How does a single-domain antibody hold on to a surface that is partly greasy and partly polar? The target here, a cupin from Actinomycetes, posed that problem to a nanobody. Its strands offered hydrophobic side chains alongside serines and arginines, while nearby loops added more groups that need a partner once water is pushed away.

Target sequence: MIEDALSVTPVTPAGEVTVVAASFGELVEAHPGQPGRVASSRVLKADGVRLVHLAFDDGQQLTEHTAPVPILLQCVTGRFTIEVAERRIELAPGGIVHLTRRLPHAVTAHGESRLLITLLDSADWD

Starting nanobody: QVQLVESGGGLVQAGGSLRLSCAASGFTFSIKNTGWYRQAPGKEREFVAAISSIGEFTYYADSVKGRFTISRDNAKNTVYLQMNSLKPEDTAVYYCAVVLSDGIGADARPDYWGQGTQVTVSS

Backbone model:
């Protein structure tokens, strides 16, 4: 199970199921961080959705950027500040924020932290 | 060997548009961040735009936000920069670059560069 998640980006065919991870612990263990950088992994690509896992060292940041589709940002471990629409949002483990498509935002980690990003590729909301 | 080849530069009048292309070869770039930088005569090379390999997150310098759009075609291993509403101050040699993941934008440090393509915007 853990080795399957580490070796390939899961792709779920129509009518099937993929276990991305059975727990937060499994997710974190399967996608180790890299010192001095934000390490990213594709953990799922399926119809209408992609999941990306990011591992941050303390103080690392994704500077202001946009995503082409709406996204959910979820704190898996650690803590994040999300700067968006002139607001600061603090996320602790289990915290979730939804950003509409192309909304500029920045993400800063406080301590070693893990972020799960869900990209909503089929969203028709505009 | 990694190669980045830019194309699409040229002479255009202010208010016009150009589309730059960057074709990558030498290995698979699908896991690497790619960006555009530019250098005007007598100035240092500056960041323009970047697109991440994961999530297709896009980053822009303030001077080009709303006018330039970066995009990627993974099937062609090619990154594009659509430049609209061009101004004379956009005149520069534009370089495609591969950027390691940390600090895309102001904190990014490219590892590989193309040879550049000239963009000239006349009044």
């Amino acid at each position: 199970m853990i080795e399957d998640a580490l070796s390939v980006t899961p792709v779920t065919p129509a009518g099937e199921v993929t276990v991305v991870a059975a727990s937060f612990g499994e997710l974190v263990e399967a996608h180790p961080g890299q010192p001095g950088r934000v390490a990213s992994s594709r953990v799922l690509k399926a119809d209408g959705v992609r999941l990306v896992h990011l591992a941050f060292d303390d103080g690392q940041q994704l500077t202001e950027h946009t995503a082409p589709v709406p996204i959910l940002l979820q704190c898996v471990t650690g803590r994040f500040t999300i700067e968006v629409a002139e607001r600061r949002i603090e996320l602790a483990p289990g915290g979730i924020v939804h950003l509409t498509r192309r909304l500029p935002h920045a993400v800063t980690a406080h301590g070693e932290s893990r972020l799960l990003i869900t990209l909503l590729d089929s969203a028709d909301w505009d | 060997q990694v190669q980045l080849v830019e194309s699409g530069g040229g002479l255009v009048q202010a208010g016009g548009s150009l589309r730059l292309s960057c074709a990558a070869s030498g290995f698979t770039f699908s896991i690497k961040n790619t960006g555009w930088y530019r250098q005007a005569p007598g100035k240092e090379r500056e960041f323009v735009a970047a697109i991440s390999s994961i999530g297709e997150f896009t980053y822009y310098a303030d001077s080009v936000k709303g006018r330039f759009t970066i995009s990627r075609d993974n099937a062609k291993n090619t990154v594009y920069l659509q430049m609209n509403s061009l101004k004379p101050e956009d005149t520069a040699v534009y370089y495609c670059a591969v950027v390691l993941s940390d600090g895309i934008g102001a904190d990014a440090r490219p590892d590989y560069w193309g040879q550049g393509t000239q963009v000239t915007v006349s009044s």

All structures and effects on binding below were computed rather than measured.

Each step built on the best design so far, initially the starting nanobody. With I54F+S101W, the predicted result was a large loss of binding. In the binder's CDR2 loop, I54 had rested against target S40, R42 and V52, while S101 in CDR3 grazed target R37. The variant could not be placed reliably. Either aromatic ring may have been too bulky.

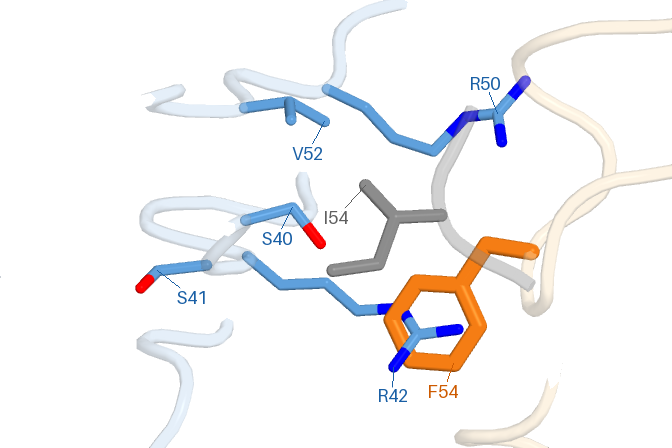
Binder I54F overlaid on the earlier pose, with the old side chain gray, the new one orange, and target residues including S40, R42 and V52 blue. Dashes in these pictures mark polar contacts in a single prediction; the text counts only contacts that most of the models share.

Checked in silico, N33Q+G55S looked like a major upgrade, and both changes were kept. Binder position 33, in CDR1, made no lasting contact before or after. In CDR2, S55 lightly touched target R50, P68 and L119, as glycine had, plus V52. Its neighbors shifted more: S53 lost a backbone hydrogen bond to target R42, I54 gained one to target R50, and F57 picked up target L62 and I71. Serine, less flexible than glycine, may have steadied the loop, though this pair could not establish that.

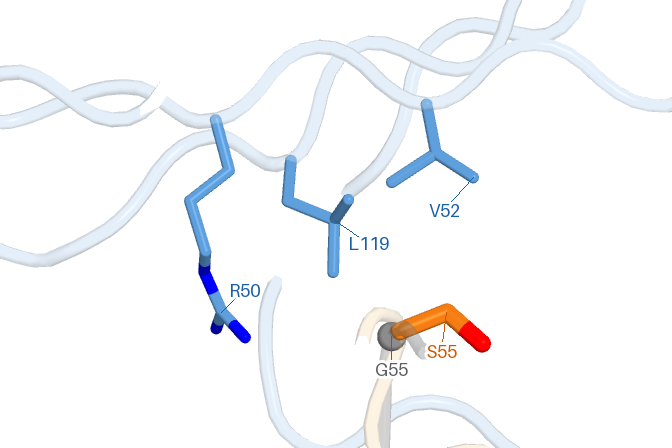
Binder G55S beside target R50, V52 and L119.

As a variant of that design, F57D+T58I was a far weaker predicted binder. In CDR2, F57 had nestled among target L62, H65, A67, I71 and I117, while T58 hydrogen-bonded to target T66 through both backbone and side chain. No convincing complex emerged, plausibly because a charge entered a largely greasy pocket and a bonding hydroxyl disappeared.

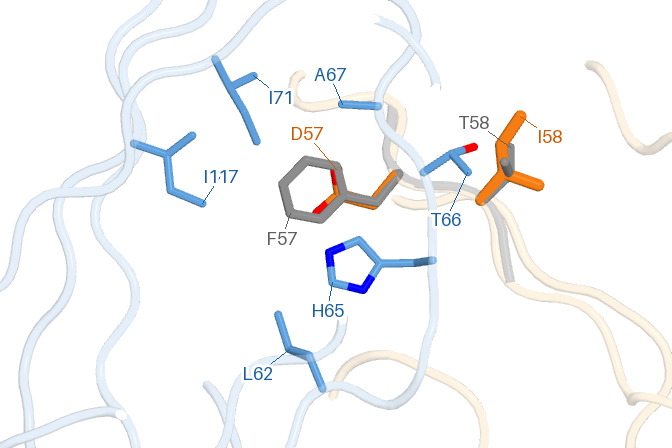
Binder F57D+T58I overlaid on the earlier pose, near target H65, T66 and I117.

When the binder took on S55G+D102N, computed binding fell sharply. Binder D102, in CDR3, had lain against target A39 and paired backbones with target S40. Asparagine removed its charge, and glycine may have loosened CDR2, but the pose was too uncertain to separate the two effects.

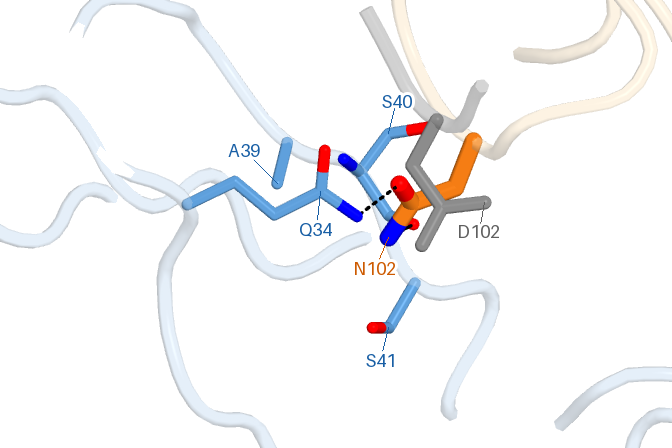
Binder D102N near target Q34, A39 and S40.

In the model, I54L+D102T looked like a major downgrade. Binder L54 kept isoleucine's contacts with target S41, R42, R50 and V52. Binder T102 held on to target A39 and S40 and even added a hydrogen bond to target Q34. The contacts did not explain the loss.

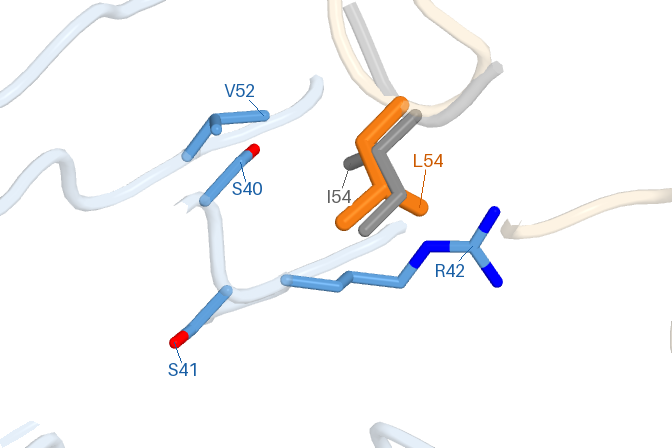
Binder I54L among target S40, S41, R42 and V52.

The F57V+S101P variant was predicted to bind far more weakly, and its placement was unclear. Valine probably could not fill the space left by the binder's F57 ring. Proline, meanwhile, constrained the CDR3 backbone and replaced a serine that by now hydrogen-bonded to target R37.

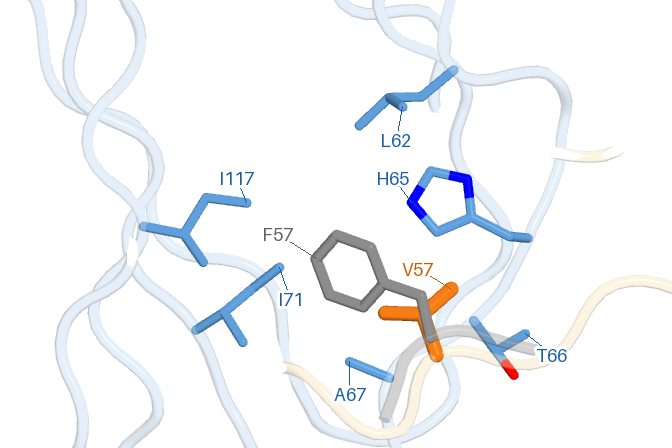
Binder F57V facing target L62, H65, A67, I71 and I117.

Giving the binder F57N+G105R brought a steep drop in predicted binding, with no dependable pose. A small polar amide replaced the pocket-filling ring, and a long charged side chain replaced a CDR3 glycine that had skimmed target L62. Lost packing or new crowding could have been responsible.

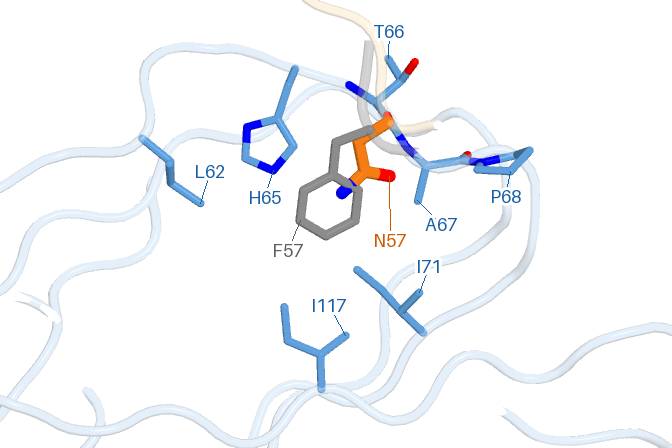
Binder F57N overlaid on the earlier pose, near target L62, H65 and I117.

Modelled alone, I54L looked like an upgrade, and it joined the best design so far. Like isoleucine, leucine pressed against target S41, R42 and V52 and made a backbone hydrogen bond to target R50. Its branch point lies farther from the backbone, which perhaps allowed an easier fit. This also cast suspicion on D102T in the earlier pairing.

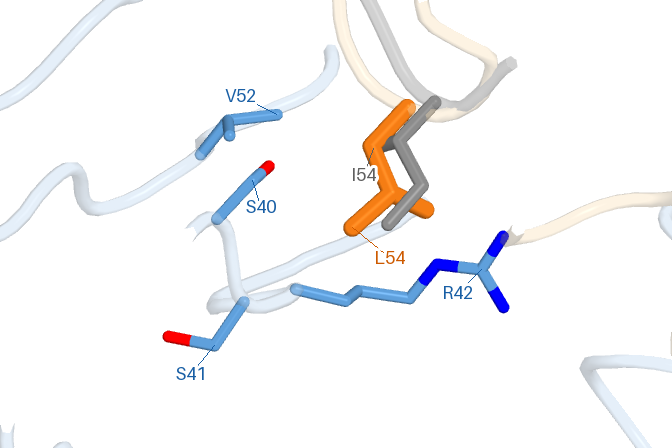
Binder I54L against target S40, S41, R42 and V52.

As a variant of this design, F57I+D107N was a much weaker binder by prediction. Binder D107, in CDR3, had only brushed target T63, whereas F57 had been well surrounded. No clear pose remained. Hydrophobicity without a broad ring may have been insufficient at position 57, although the lost charge could also have mattered.

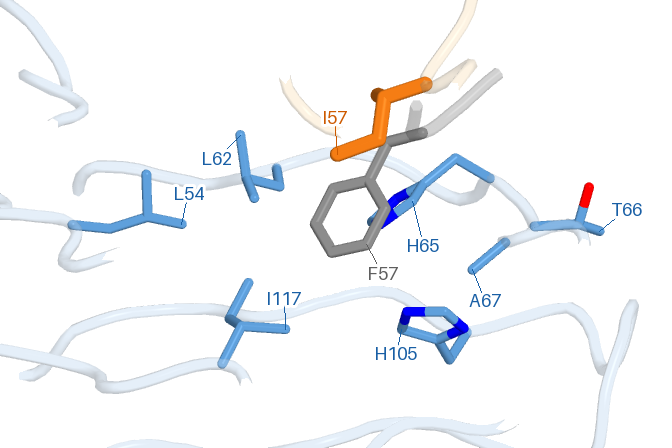
Binder F57I near target L62, H65, A67 and I117.

With S30E+I104V, the result was an improvement in predicted binding, and both changes were carried forward. In CDR1, E30 kept serine's glancing contact with target R42 but not with target D4, which binder T28 also left. In CDR3, V104 retained the backbone pairing with target V38 and the packing against target V38 and S40, but no longer reached target L54 or L62. These thinner contacts offered no obvious reason for the gain.

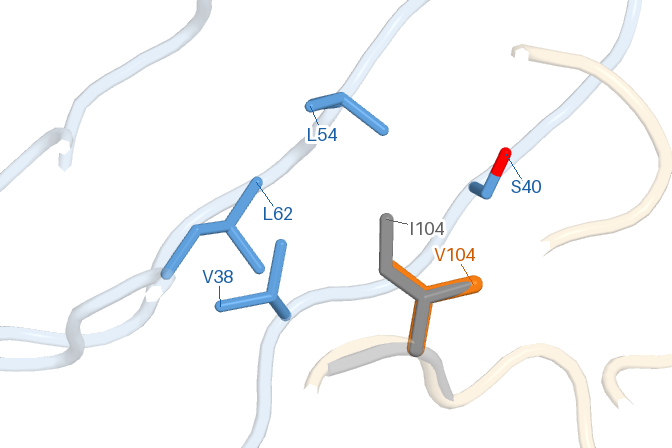
Binder I104V beside target V38, S40, L54 and L62.

Checked in silico by itself, D102N looked like a wash and was not kept. The binder lost its hydrogen bond to target Q34 and its packing against target A39, yet stayed paired with the backbone of target S40. That suggested the aspartate's charge was dispensable here.

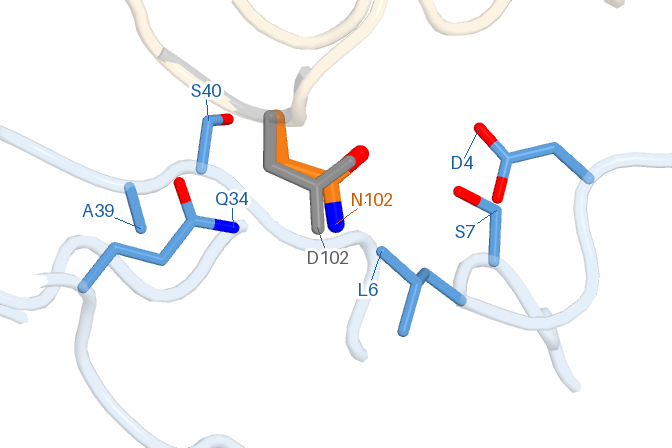
Binder D102N with target residues including L6, Q34, A39 and S40.

The T34S+D102N variant was a far weaker predicted binder. Binder position 34, in CDR1, had no persistent target contact in either form, and N102 still engaged target A39 and S40. Binder Y59 lost target T63, but other contacts appeared, including a salt bridge from binder E30 to target R42. Since D102N alone was neutral, T34S or the combination seemed responsible, perhaps through the nanobody's internal packing.

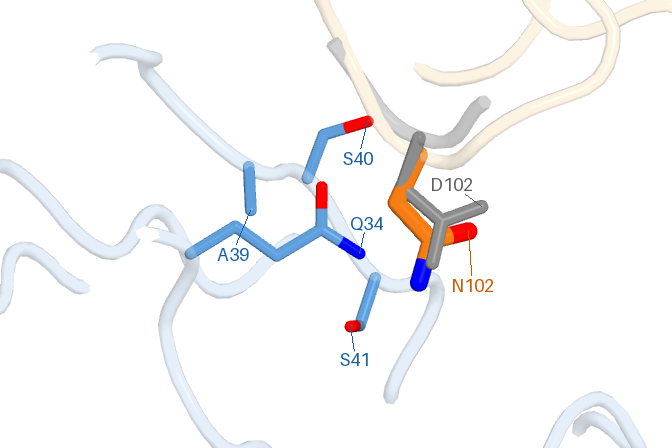
Binder D102N alongside target Q34, A39, S40 and S41.

When the binder took on S55G+S101H, the computed result was a heavy loss of binding. Binder S55 had lightly touched target V52, P68, I117 and L119, and S101 had hydrogen-bonded to target R37. With both serines replaced and no trustworthy pose, either change could have been the cause.

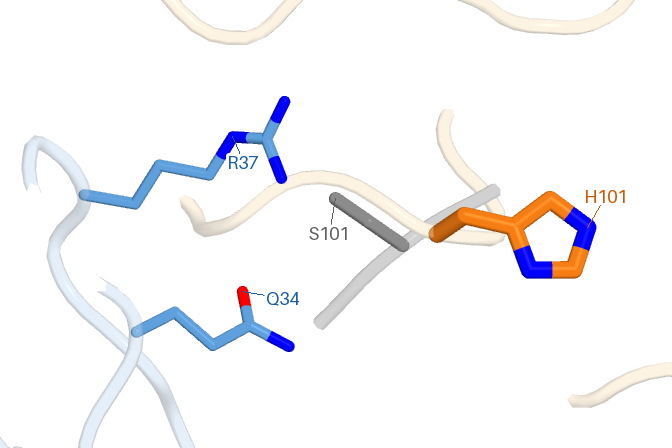
Binder S101H near target Q34 and R37.

Modelled on its own, S55G looked like a severe downgrade, again leaving the complex ill-defined. Here the cost belonged to one position. Because the serine's contacts were so light, its value probably lay in limiting the flexibility of CDR2, consistent with the earlier gain from N33Q+G55S.

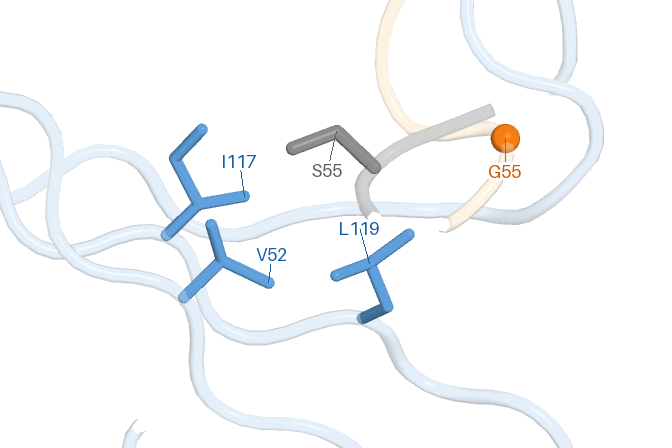
Binder S55G overlaid on the earlier pose, beside target V52, I117 and L119.

As a variant of the best design so far, F57H+S101D was expected to bind far more weakly. Aspartate might in principle have suited target R37, but no reliable arrangement was found. Histidine, though aromatic, is smaller and more polar than phenylalanine, and may have been a poor match for target L62, I71 and I117.

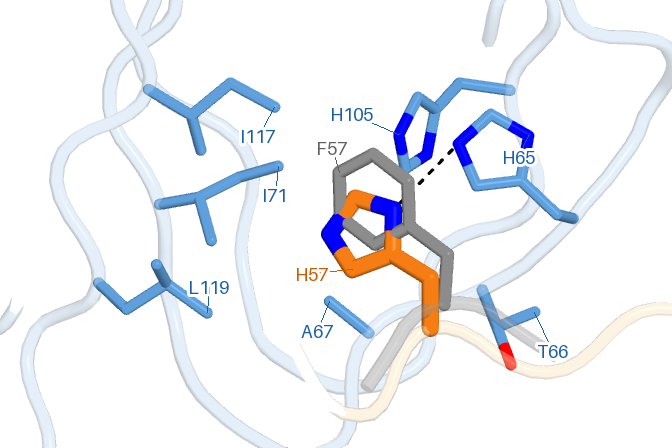
Binder F57H among target H65, A67, I71 and I117.

Giving the binder S101H alone left predicted binding about the same, so serine stayed. Histidine preserved the hydrogen bond to target R37 and also leaned against that residue, to no evident benefit. This pointed to glycine as the trouble in S55G+S101H.

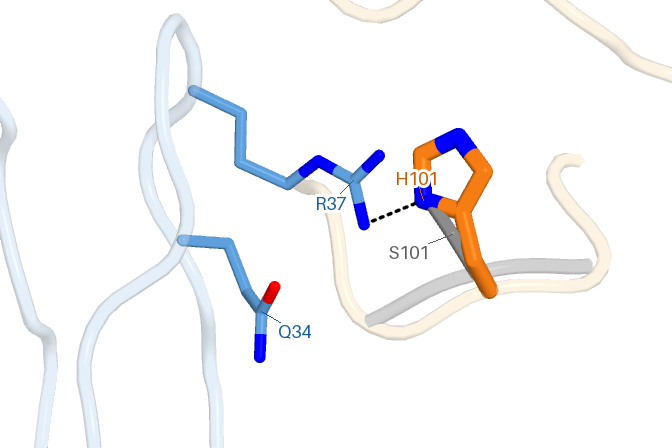
Binder S101H beside target Q34 and R37.

In silico, L54S looked like a major downgrade. The binder kept its backbone hydrogen bond to target R50 and gained a hydrogen bond to target S40, but lost leucine's packing against target S41, R42 and V52. Elsewhere, binder E30 formed a salt bridge with target R42, and binder D102 settled against target Q34. These additions apparently could not replace the buried nonpolar surface.

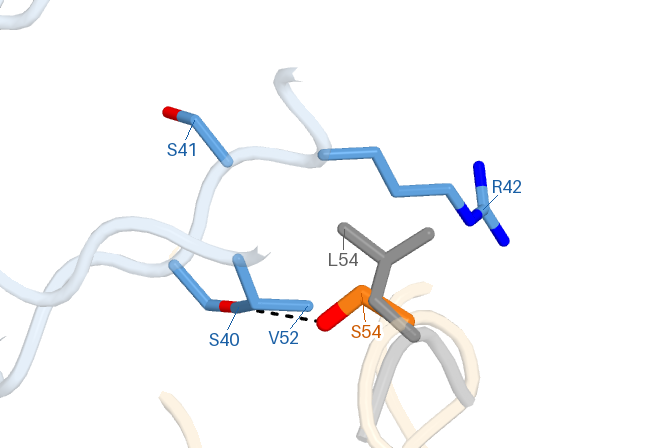
Binder L54S near target S40, S41, R42 and V52.

The best design overall carried N33Q+G55S, I54L and S30E+I104V. Its predicted binding was far better than that of the starting nanobody, and its interface was modelled with confidence.

Final sequence: QVQLVESGGGLVQAGGSLRLSCAASGFTFEIKQTGWYRQAPGKEREFVAAISSLSEFTYYADSVKGRFTISRDNAKNTVYLQMNSLKPEDTAVYYCAVVLSDGVGADARPDYWGQGTQVTVSS

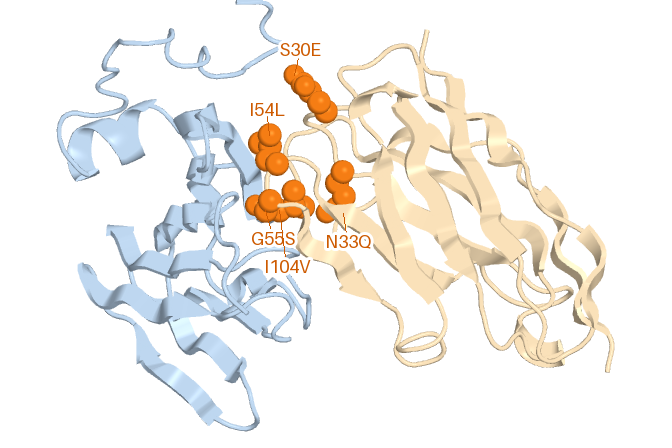
The final complex, with the target pale blue, the binder pale orange, and side chains that differ from the start as orange spheres.

Against this target, the predictions favored a binder anchored by CDR2. They preferred phenylalanine at binder position 57, among target L62, H65, A67, I71 and I117. Every replacement fared badly, though each came with a second change. Binder position 54 did best with an aliphatic side chain, leucine ahead of isoleucine, and position 55 with serine. Around that core sat contacts that were never tested singly: binder E56 and framework K65 formed salt bridges with target R50 and E64 respectively, binder T58 paired with target T66, and binder Y59 covered target L62, T63 and H65.

CDR3 supplied a second grip, with binder D102 and V104 pairing backbones with target S40 and V38. Side chains there had some latitude: serine or histidine at binder position 101 could bond to target R37, and aspartate or asparagine served at 102. The predictions argued against glycine at binder position 55, a small polar residue at 54 and giving up the phenyl ring at 57. On the less direct evidence of paired changes, they also disfavored D102T, T34S and the added bulk of I54F+S101W.